Editing a minibinder against a cupin domain protein

The target is a cupin domain-containing protein from Paracoccaceae.

Target sequence: MTRRDGTPLEPSDASVPTVEDPVPDVPGAVIDAAAAPHLSGGSYPPPHDAVTTRRSWIRLGAAAGLTRLGVNLVTIAPGGFSSLRHWHTGVDEFLIMRAGELTLVEDEAETPMRPGDCAAFPAGNGIGHHLRNDTDAPAVFLVMSDTNERDTCHYPDVDLVAHVDGARRWYRLRDGTVIKEF

Starting binder sequence: MSEDADEEMDREYLEGLFRFIAVQLEKIIELSEREGLSEEVKRRLIALHARRVKVALDEFARGEHRSPDRI

Structure prediction before any mutation:
Amino acid sequence: MTRRDGTPLEPSDASVPTVEDPVPDVPGAVIDAAAAPHLSGGSYPPPHDAVTTRRSWIRLGAAAGLTRLGVNLVTIAPGGFSSLRHWHTGVDEFLIMRAGELTLVEDEAETPMRPGDCAAFPAGNGIGHHLRNDTDAPAVFLVMSDTNERDTCHYPDVDLVAHVDGARRWYRLRDGTVIKEF
Amino acid sequence: MSEDADEEMDREYLEGLFRFIAVQLEKIIELSEREGLSEEVKRRLIALHARRVKVALDEFARGEHRSPDRI
Repeated sequence: MTRRDGTPLEPSDASVPTVEDPVPDVPGAVIDAAAAPHLSGGSYPPPHDAVTTRRSWIRLGAAAGLTRLGVNLVTIAPGGFSSLRHWHTGVDEFLIMRAGELTLVEDEAETPMRPGDCAAFPAGNGIGHHLRNDTDAPAVFLVMSDTNERDTCHYPDVDLVAHVDGARRWYRLRDGTVIKEF
Repeated sequence: MSEDADEEMDREYLEGLFRFIAVQLEKIIELSEREGLSEEVKRRLIALHARRVKVALDEFARGEHRSPDRI
């Protein structure tokens, strides 16, 4: 793939070096996402457990040995949701669309998200968010978050709150009743 | 109820985890036997793959593989 004068194609094309271009014989930083552990579904307590039945993901950060940064490659099948609509007190989230189309749902807004589009959700901003697949094709996004020993996740649409405190993780009702602990 | 869902997620994760661990161990074996690399480079790359195994095992042991619902 070269120009007529033999020059590699423009930078906006395939001229960007690959991992295999003149690098050490044994590149250590590359992960094989296909070999990383895959998950589907979710762990929300009833009656919320059905919301994630069309979600699957790959825990890339853990597969790469990262302990301070969560990185997940998430696939949402048609009609599916990324999660309950939520916001975190202690966790920043950043996502980029990789394939397909999703609708970003926030308090008062729905925004189409297409490959290359990004969204970020600073800790504590109080605006519940999730992604919904309104199309007939799967959609994929990469999401990154910091790790935090303390976090509360609020779910504006349902009577549910999630907590992380060190190794302890639990769901409770808004009245404080613990309904699931990990 | 939710305990049954956790068991199914655990089963699904373990299937992938064993394959993932096998891949990392094969890399470690290959690196330990590879000629043409300095011992320093071998040691660093072996440690990288070992760390990937440890992080994945710790994630399972702590139930963190179930926590992506916070996302």

Every structure and outcome here is a computed prediction, and nothing has been measured.

Q: The binder's Arg34 and Leu45 only graze the target, while its Arg66 has a backbone hydrogen bond to target Ser43 and rests on Phe182. What follows from changing arginine 34 to tyrosine, leucine 45 to tyrosine and arginine 66 to phenylalanine?

A: The combination is predicted to be harmful, and the design finds no reliable placement. Three new aromatic rings may be hard to accommodate, but none can be blamed individually.

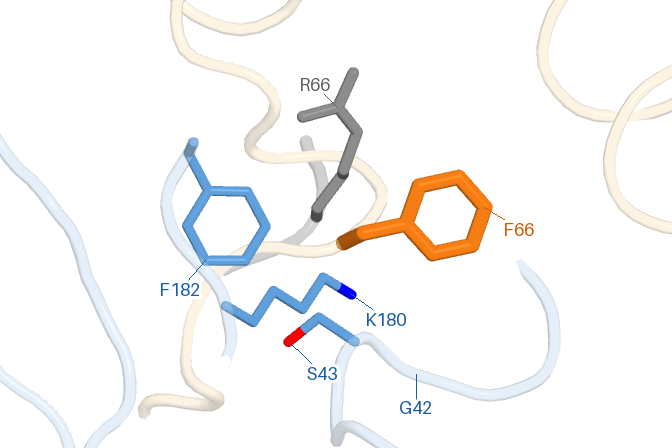
Arginine 66 to phenylalanine, with the old side chain gray, the new one orange, and target residues including Ser43 and Phe182 blue. Here and below, any dashes link polar atoms that lie close in one sampled model; a bond that most other predictions lack is treated as absent in the text.

Q: What about leucine 45 to valine, proline 68 to valine and aspartate 69 to lysine? In the binder's tail, Pro68 lies against target Trp57 and Asp69 has no lasting partner; Leu45 skims target Val26 and Gly28.

A: These edits are predicted to be damaging. The binding mode becomes uncertain, leaving no contacts to explain the result.

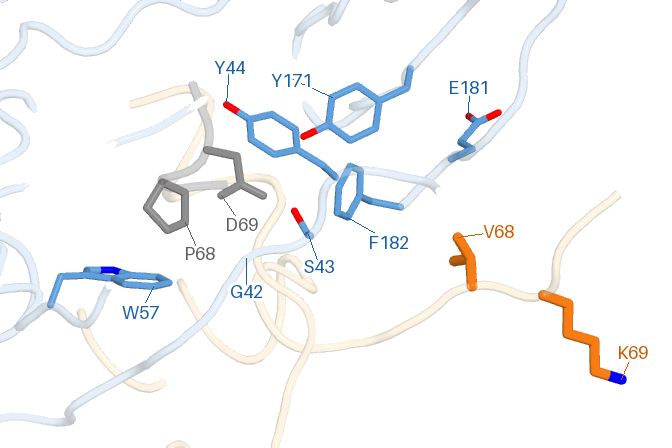
Proline 68 to valine and aspartate 69 to lysine, overlaid on the parent's pose near target Tyr44 and Trp57.

Q: Binder Ala5 brushes target Gly42, binder Glu59 forms a salt bridge with target Arg59, and binder Pro68 meets target Trp57. How do alanine 5 to glutamate, glutamate 59 to glutamine and proline 68 to isoleucine fare?

A: The set is predicted to be harmful, again without a dependable pose. Neutral glutamine cannot form a salt bridge, which may contribute.

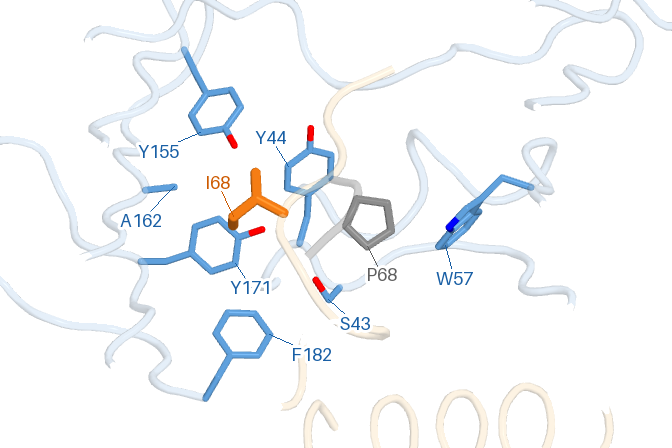
Proline 68 to isoleucine, overlaid on the parent's pose near target Tyr44 and Trp57.

Q: Binder Ser2 touches target Lys180, and binder Leu48 covers target Gly28. What do serine 2 to methionine and leucine 48 to methionine do?

A: They are predicted to be harmless, with no clear gain, so the starting binder remains the parent sequence. Binder Met2 has no steady partner, and the tail loses some hydrogen bonds. Binder Met48 still covers target Gly28, suggesting that another nonpolar side chain can serve there.

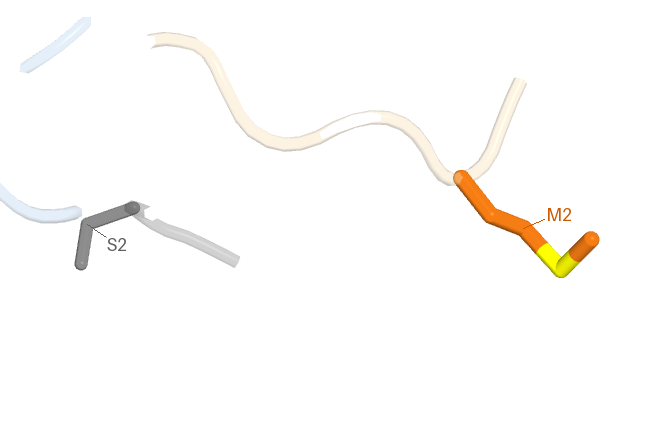
Serine 2 to methionine, with the old binder overlaid on the new pose and no target residue near enough to draw.

Q: Consider methionine 9 to leucine, glutamate 12 to glutamine and glutamate 59 to aspartate. Binder Met9 sits against target Leu39 and Gly42, binder Glu12 touches target Leu39 and hydrogen-bonds to Ser40, and binder Glu59 pairs with target Arg59. What happens?

A: This design is predicted to be strongly advantageous and becomes the parent sequence. Binder Leu9 keeps the same neighbors, and binder Gln12 keeps the bond to the target's Ser40 backbone. Binder Asp59 retains the salt bridge and adds contact with target Ala62, while the first helix gains contacts with target Ser43 and Arg59. The shorter acid may let the helices sit closer, though the three edits share the credit.

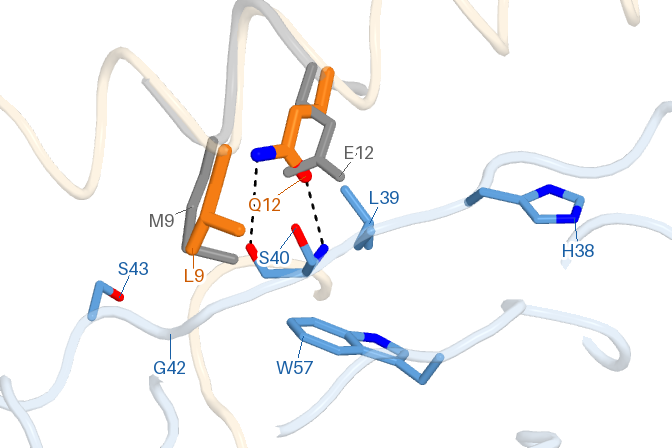
Methionine 9 to leucine and glutamate 12 to glutamine beside target Leu39, Ser40 and Gly42.

Q: In the binder's second helix, Arg51 grazes target Gly65, while Arg52 hydrogen-bonds to the backbone of target Gly28 and leans on Ala64. What comes of arginine 51 to glutamate and arginine 52 to valine?

A: The pair is predicted to be severely damaging, and no trustworthy complex emerges. Valine's side chain cannot donate a hydrogen bond to a backbone carbonyl, a plausible cause, although the charge reversal next door may also matter.

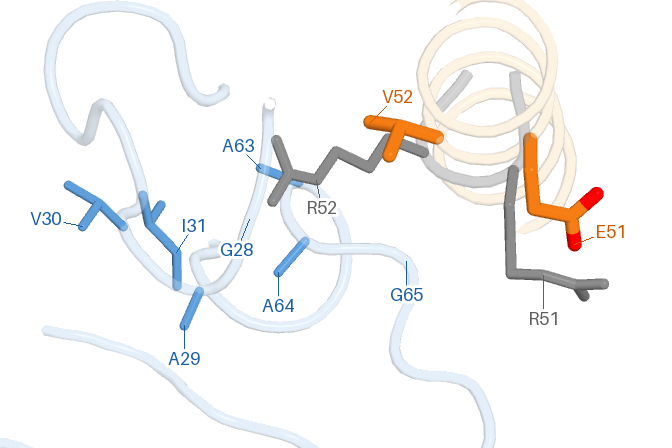
Arginine 51 to glutamate and arginine 52 to valine near target Gly28, Ala64 and Gly65.

Q: Binder Gln12 bonds to the backbone of target Ser40, binder Arg34 now pairs with target Asp25, and binder Leu37 has no steady partner. How does a design with glutamine 12 to valine, arginine 34 to asparagine and leucine 37 to arginine compare?

A: It is predicted to be very harmful. Binder Arg37 takes over the salt bridge, but the new valine and asparagine make no lasting contact. Since the charge pair is replaced, the missing bond to target Ser40 is a reasonable suspect.

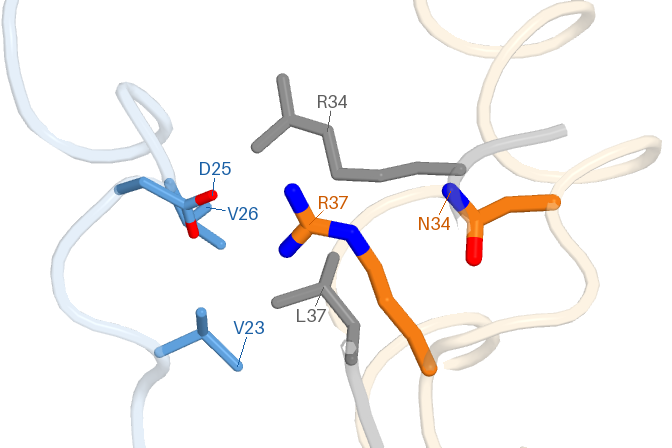
Arginine 34 to asparagine and leucine 37 to arginine near target Asp25 and Val26.

Q: In this parent sequence, Asp69 hydrogen-bonds to target Tyr44, His86 and Tyr155, Ile71 nestles against target Val71, Val143 and Met144, and Leu9 touches target Leu39 and Gly42. What is expected of leucine 9 to methionine, aspartate 69 to tyrosine and isoleucine 71 to leucine?

A: Together they are predicted to be highly damaging. Binder Met9 keeps its neighbors and adds target Trp57, but both new tail residues merely skim target His88. The tail probably fits poorly with a bulky ring at 69 or differently branched side chain at 71.

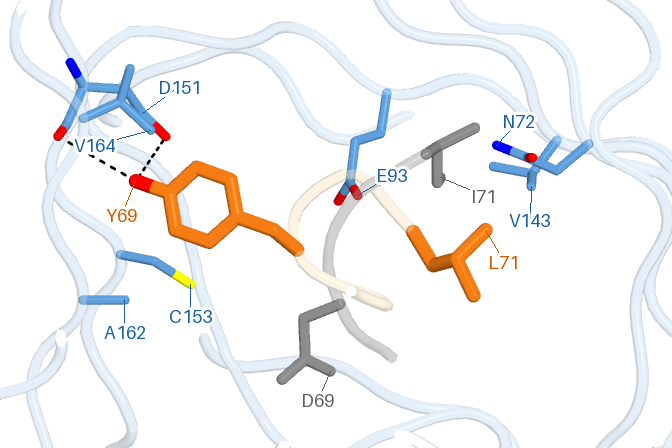
Aspartate 69 to tyrosine and isoleucine 71 to leucine near target Glu93, Val143 and Cys153, with the old binder overlaid on the new pose.

Q: Binder Asp6 hydrogen-bonds to target Ser43 and pairs with Lys180, and binder Ile71 lies against the target strand around Val143. What do aspartate 6 to proline and isoleucine 71 to tyrosine bring?

A: The change is predicted to be very harmful, leaving no credible pose. Proline removes the charge and can disrupt a helix, while tyrosine may not fit isoleucine's site; either could be responsible.

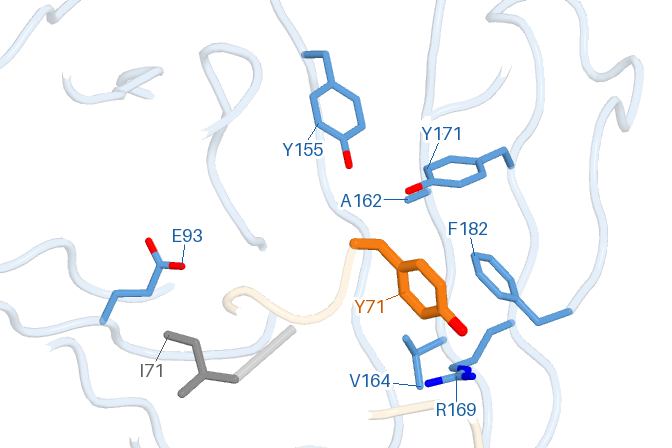
Isoleucine 71 to tyrosine, overlaid on the parent's pose near target Glu93, Tyr155 and Val164.

Q: What is the effect of leucine 48 to glutamate and glutamate 64 to methionine? Binder Leu48 covers target Gly28, and binder Glu64 forms a salt bridge with target Arg169.

A: The effect is predicted to be severely damaging. The pose shifts, binder Glu48 loses touch with the target, and binder Met64 only brushes target Arg59 and Arg169. Given that methionine is tolerated at 48, that spot may need a nonpolar side chain, though the lost salt bridge could contribute.

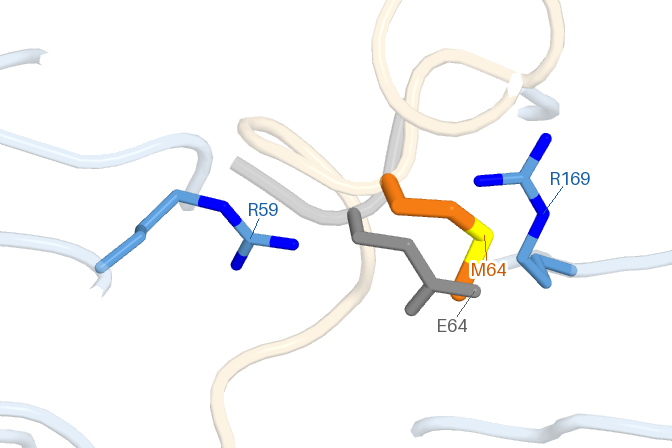
Glutamate 64 to methionine near target Arg59 and Arg169.

Q: Binder Asp69 bonds to target Tyr44, His86 and Tyr155, and binder Arg70 rests on target Val164. How do aspartate 69 to glutamate and arginine 70 to alanine turn out?

A: They are predicted to be tolerated, and the parent sequence stays. Binder Glu69 only grazes target His88, and binder Ala70 only grazes target Val143. New tail contacts with target Tyr171 and Arg55 may compensate, so the aspartate's hydrogen bonds do not appear essential.

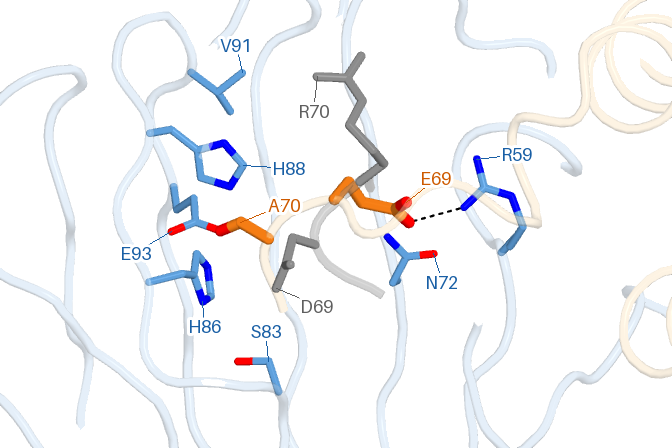
Aspartate 69 to glutamate and arginine 70 to alanine near target His86, His88 and Glu93.

Q: Binder Leu45 and Arg51 lightly touch target Gly28 and Gly65 respectively, while binder Val55 sits against target Ala62, Gly65 and Thr67. What results from leucine 45 to phenylalanine, arginine 51 to serine and valine 55 to lysine?

A: This trio is predicted to be very harmful. Binder Phe45 reaches target Pro27, binder Ser51 has no steady partner, and binder Lys55 keeps target Gly65 and Thr67 but loses Ala62. A long, charged side chain may suit this patch of small residues less well than compact valine does.

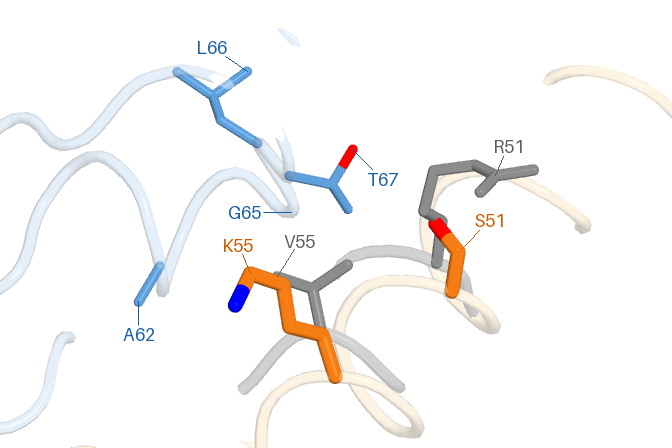
Arginine 51 to serine and valine 55 to lysine near target Ala62, Gly65 and Thr67.

Q: The binder's Leu57 and Asp58 make no lasting target contact, and its Gly63 bonds through its backbone to target Arg169. What about leucine 57 to valine, aspartate 58 to glutamate and glycine 63 to arginine?

A: The design is predicted to be helpful and is the new parent sequence. Binder Arg63 keeps the backbone bond, and the other two stay off the interface. Elsewhere, binder Phe20 gains target Pro37, and binder Pro68 trades target Tyr44 for Ala162 and Val164. The edited residues' own contacts do not explain the gain.

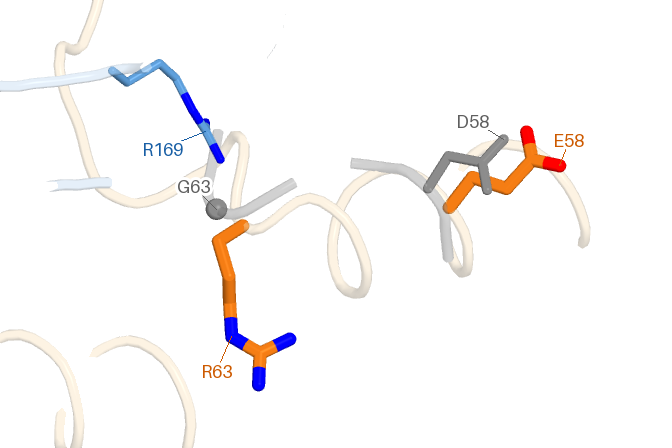
Aspartate 58 to glutamate and glycine 63 to arginine, shown with target Arg169.

Q: Binder Tyr13 touches target Pro37, Leu39 and Arg59; binder Phe20 touches target Pro37 and Ala63; binder Pro68 touches target Ala162, Val164 and Arg169. How do tyrosine 13 to methionine, phenylalanine 20 to tryptophan and proline 68 to isoleucine perform?

A: The edits are predicted to be harmless but are not carried forward. Binder Met13 keeps target Pro37 and Leu39. Binder Trp20 extends to target Ile31, Ala35 and Ala36 and bonds to the Ala63 backbone, while binder Ile68 moves to target Arg55, Trp57 and Asn72. These gains may offset lost salt bridges to target Arg169 and Arg55.

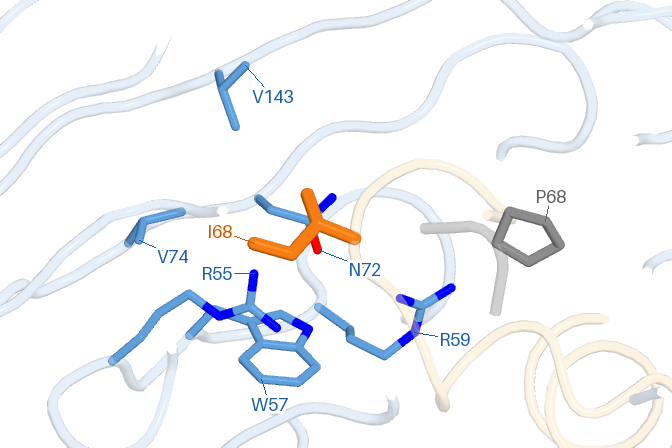
Proline 68 to isoleucine near target Arg55, Trp57 and Asn72, with the old binder overlaid on the new pose.

Q: Take leucine 48 to asparagine, aspartate 59 to lysine and arginine 62 to glutamine. Binder Leu48 covers target Gly28, binder Asp59 pairs with target Arg59, and binder Arg62 has a backbone bond to target Arg169. What is the outcome?

A: The set is predicted to be highly damaging. Binder Gln62 preserves the backbone bond, but binder Asn48 loses contact and binder Lys59 only skims target Ala62 and Leu66. Replacing the salt bridge with a like charge probably hurts, as may another polar residue at 48.

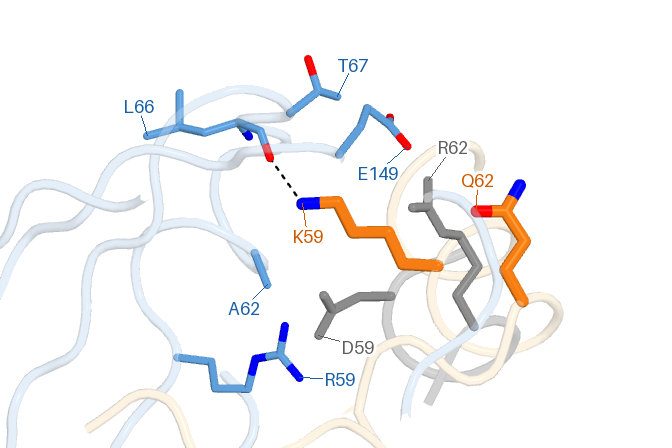
Aspartate 59 to lysine and arginine 62 to glutamine near target Arg59, Ala62 and Leu66.

Q: Binder Phe20 lies against target Pro37 and Ala63, and binder Ala22 has no steady partner. What do phenylalanine 20 to valine and alanine 22 to lysine do?

A: They are predicted to be very harmful. Binder Lys22 stays clear of the target, and binder Val20 makes only glancing contact with the ring's former neighbors. Valine is probably too small to cover this nonpolar patch.

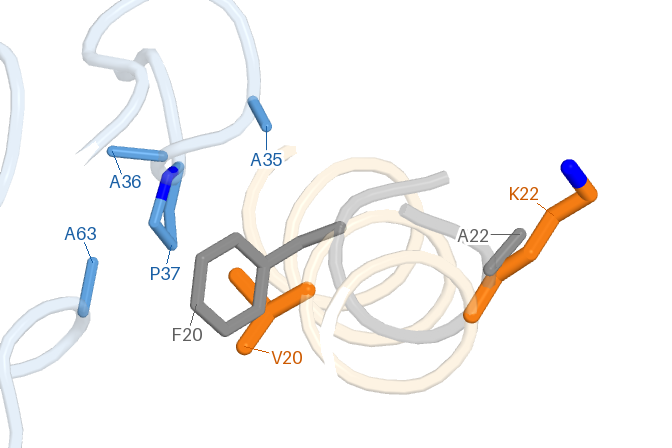
Phenylalanine 20 to valine and alanine 22 to lysine near target Ala35, Pro37 and Ala63.

Q: Neither Ile21 nor Glu26 of the binder makes steady contact with the target. What follows from isoleucine 21 to lysine and glutamate 26 to alanine?

A: This pair is predicted to be advantageous, and the design becomes the parent sequence. Both positions remain off the interface. Binder Ala5 and Asp6 regain target Ser43 and binder Arg52 gains target Ala63, while some loop contacts disappear. Any benefit seems indirect, perhaps through the first helix's stability or charge.

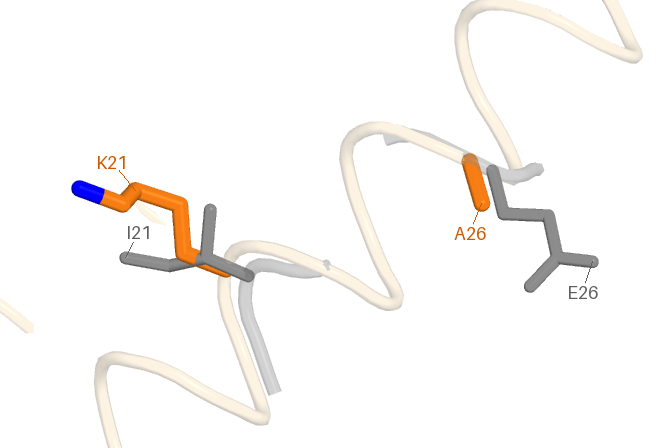
Isoleucine 21 to lysine and glutamate 26 to alanine, with no target residue near enough to draw.

Q: Binder Phe20 touches target Pro37 and Ala63, while binder Pro68 now meets target Tyr44 and Thr52 and has a backbone bond to Arg55. How do phenylalanine 20 to leucine and proline 68 to leucine fare?

A: They are predicted to be severely damaging, and the binder adopts a different pose. Its Leu20 moves to target Ile31, Ala35 and Ala36, and its Leu68 to the region of target Thr67 and Gly70. Since tryptophan at 20 is tolerated alongside isoleucine at 68, losing the aromatic ring is a likely cause, though neither edit is tested alone.

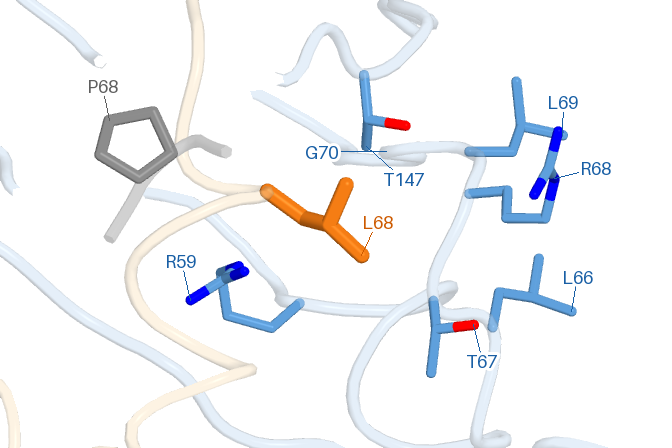
Proline 68 to leucine near target Arg59, Thr67 and Gly70, with the old binder overlaid on the new pose.

The best design is the one that adds isoleucine 21 to lysine and glutamate 26 to alanine to the retained Leu9, Gln12, Val57, Glu58, Asp59 and Arg63. It has a confidently modelled interface and is predicted to be far better than the start.

Final binder sequence: MSEDADEELDRQYLEGLFRFKAVQLAKIIELSEREGLSEEVKRRLIALHARRVKVAVEDFARREHRSPDRI

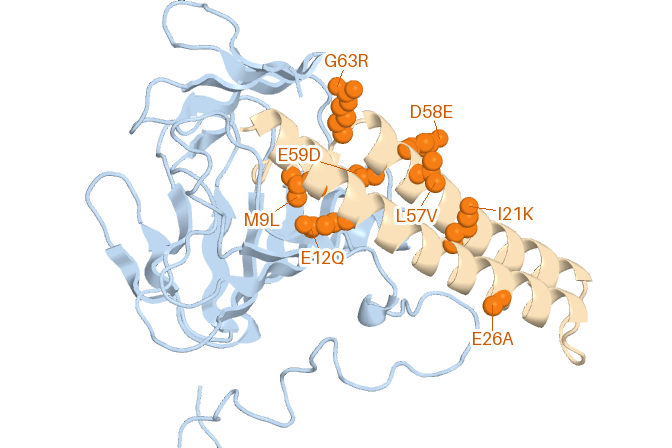
The final complex, with the target pale blue, the binder pale orange and side chains that differ from the start as orange spheres.

What this target wants is inferred from grouped edits, so each preference is tentative. On the binder's first helix, the predictions favor an aromatic ring at 20 against target Pro37 and Ala63, a hydrogen-bonding side chain at 12 for target Ser40, leucine at 9, and aspartate at 6 for target Ser43 and Lys180. On the second helix, they favor a nonpolar residue at 48 and arginine at 52 by target Gly28, compact valine at 55, and an acid, preferably aspartate, at 59 facing target Arg59. In the tail, they favor isoleucine at 71 against target Val143 and Met144 and an acid at 69, with glutamate at 64 a useful partner for target Arg169. They disfavor valine or leucine at 20, polar residues at 48, lysine at 55, loss of the negative charge at 59, and tyrosine at 69 or 71.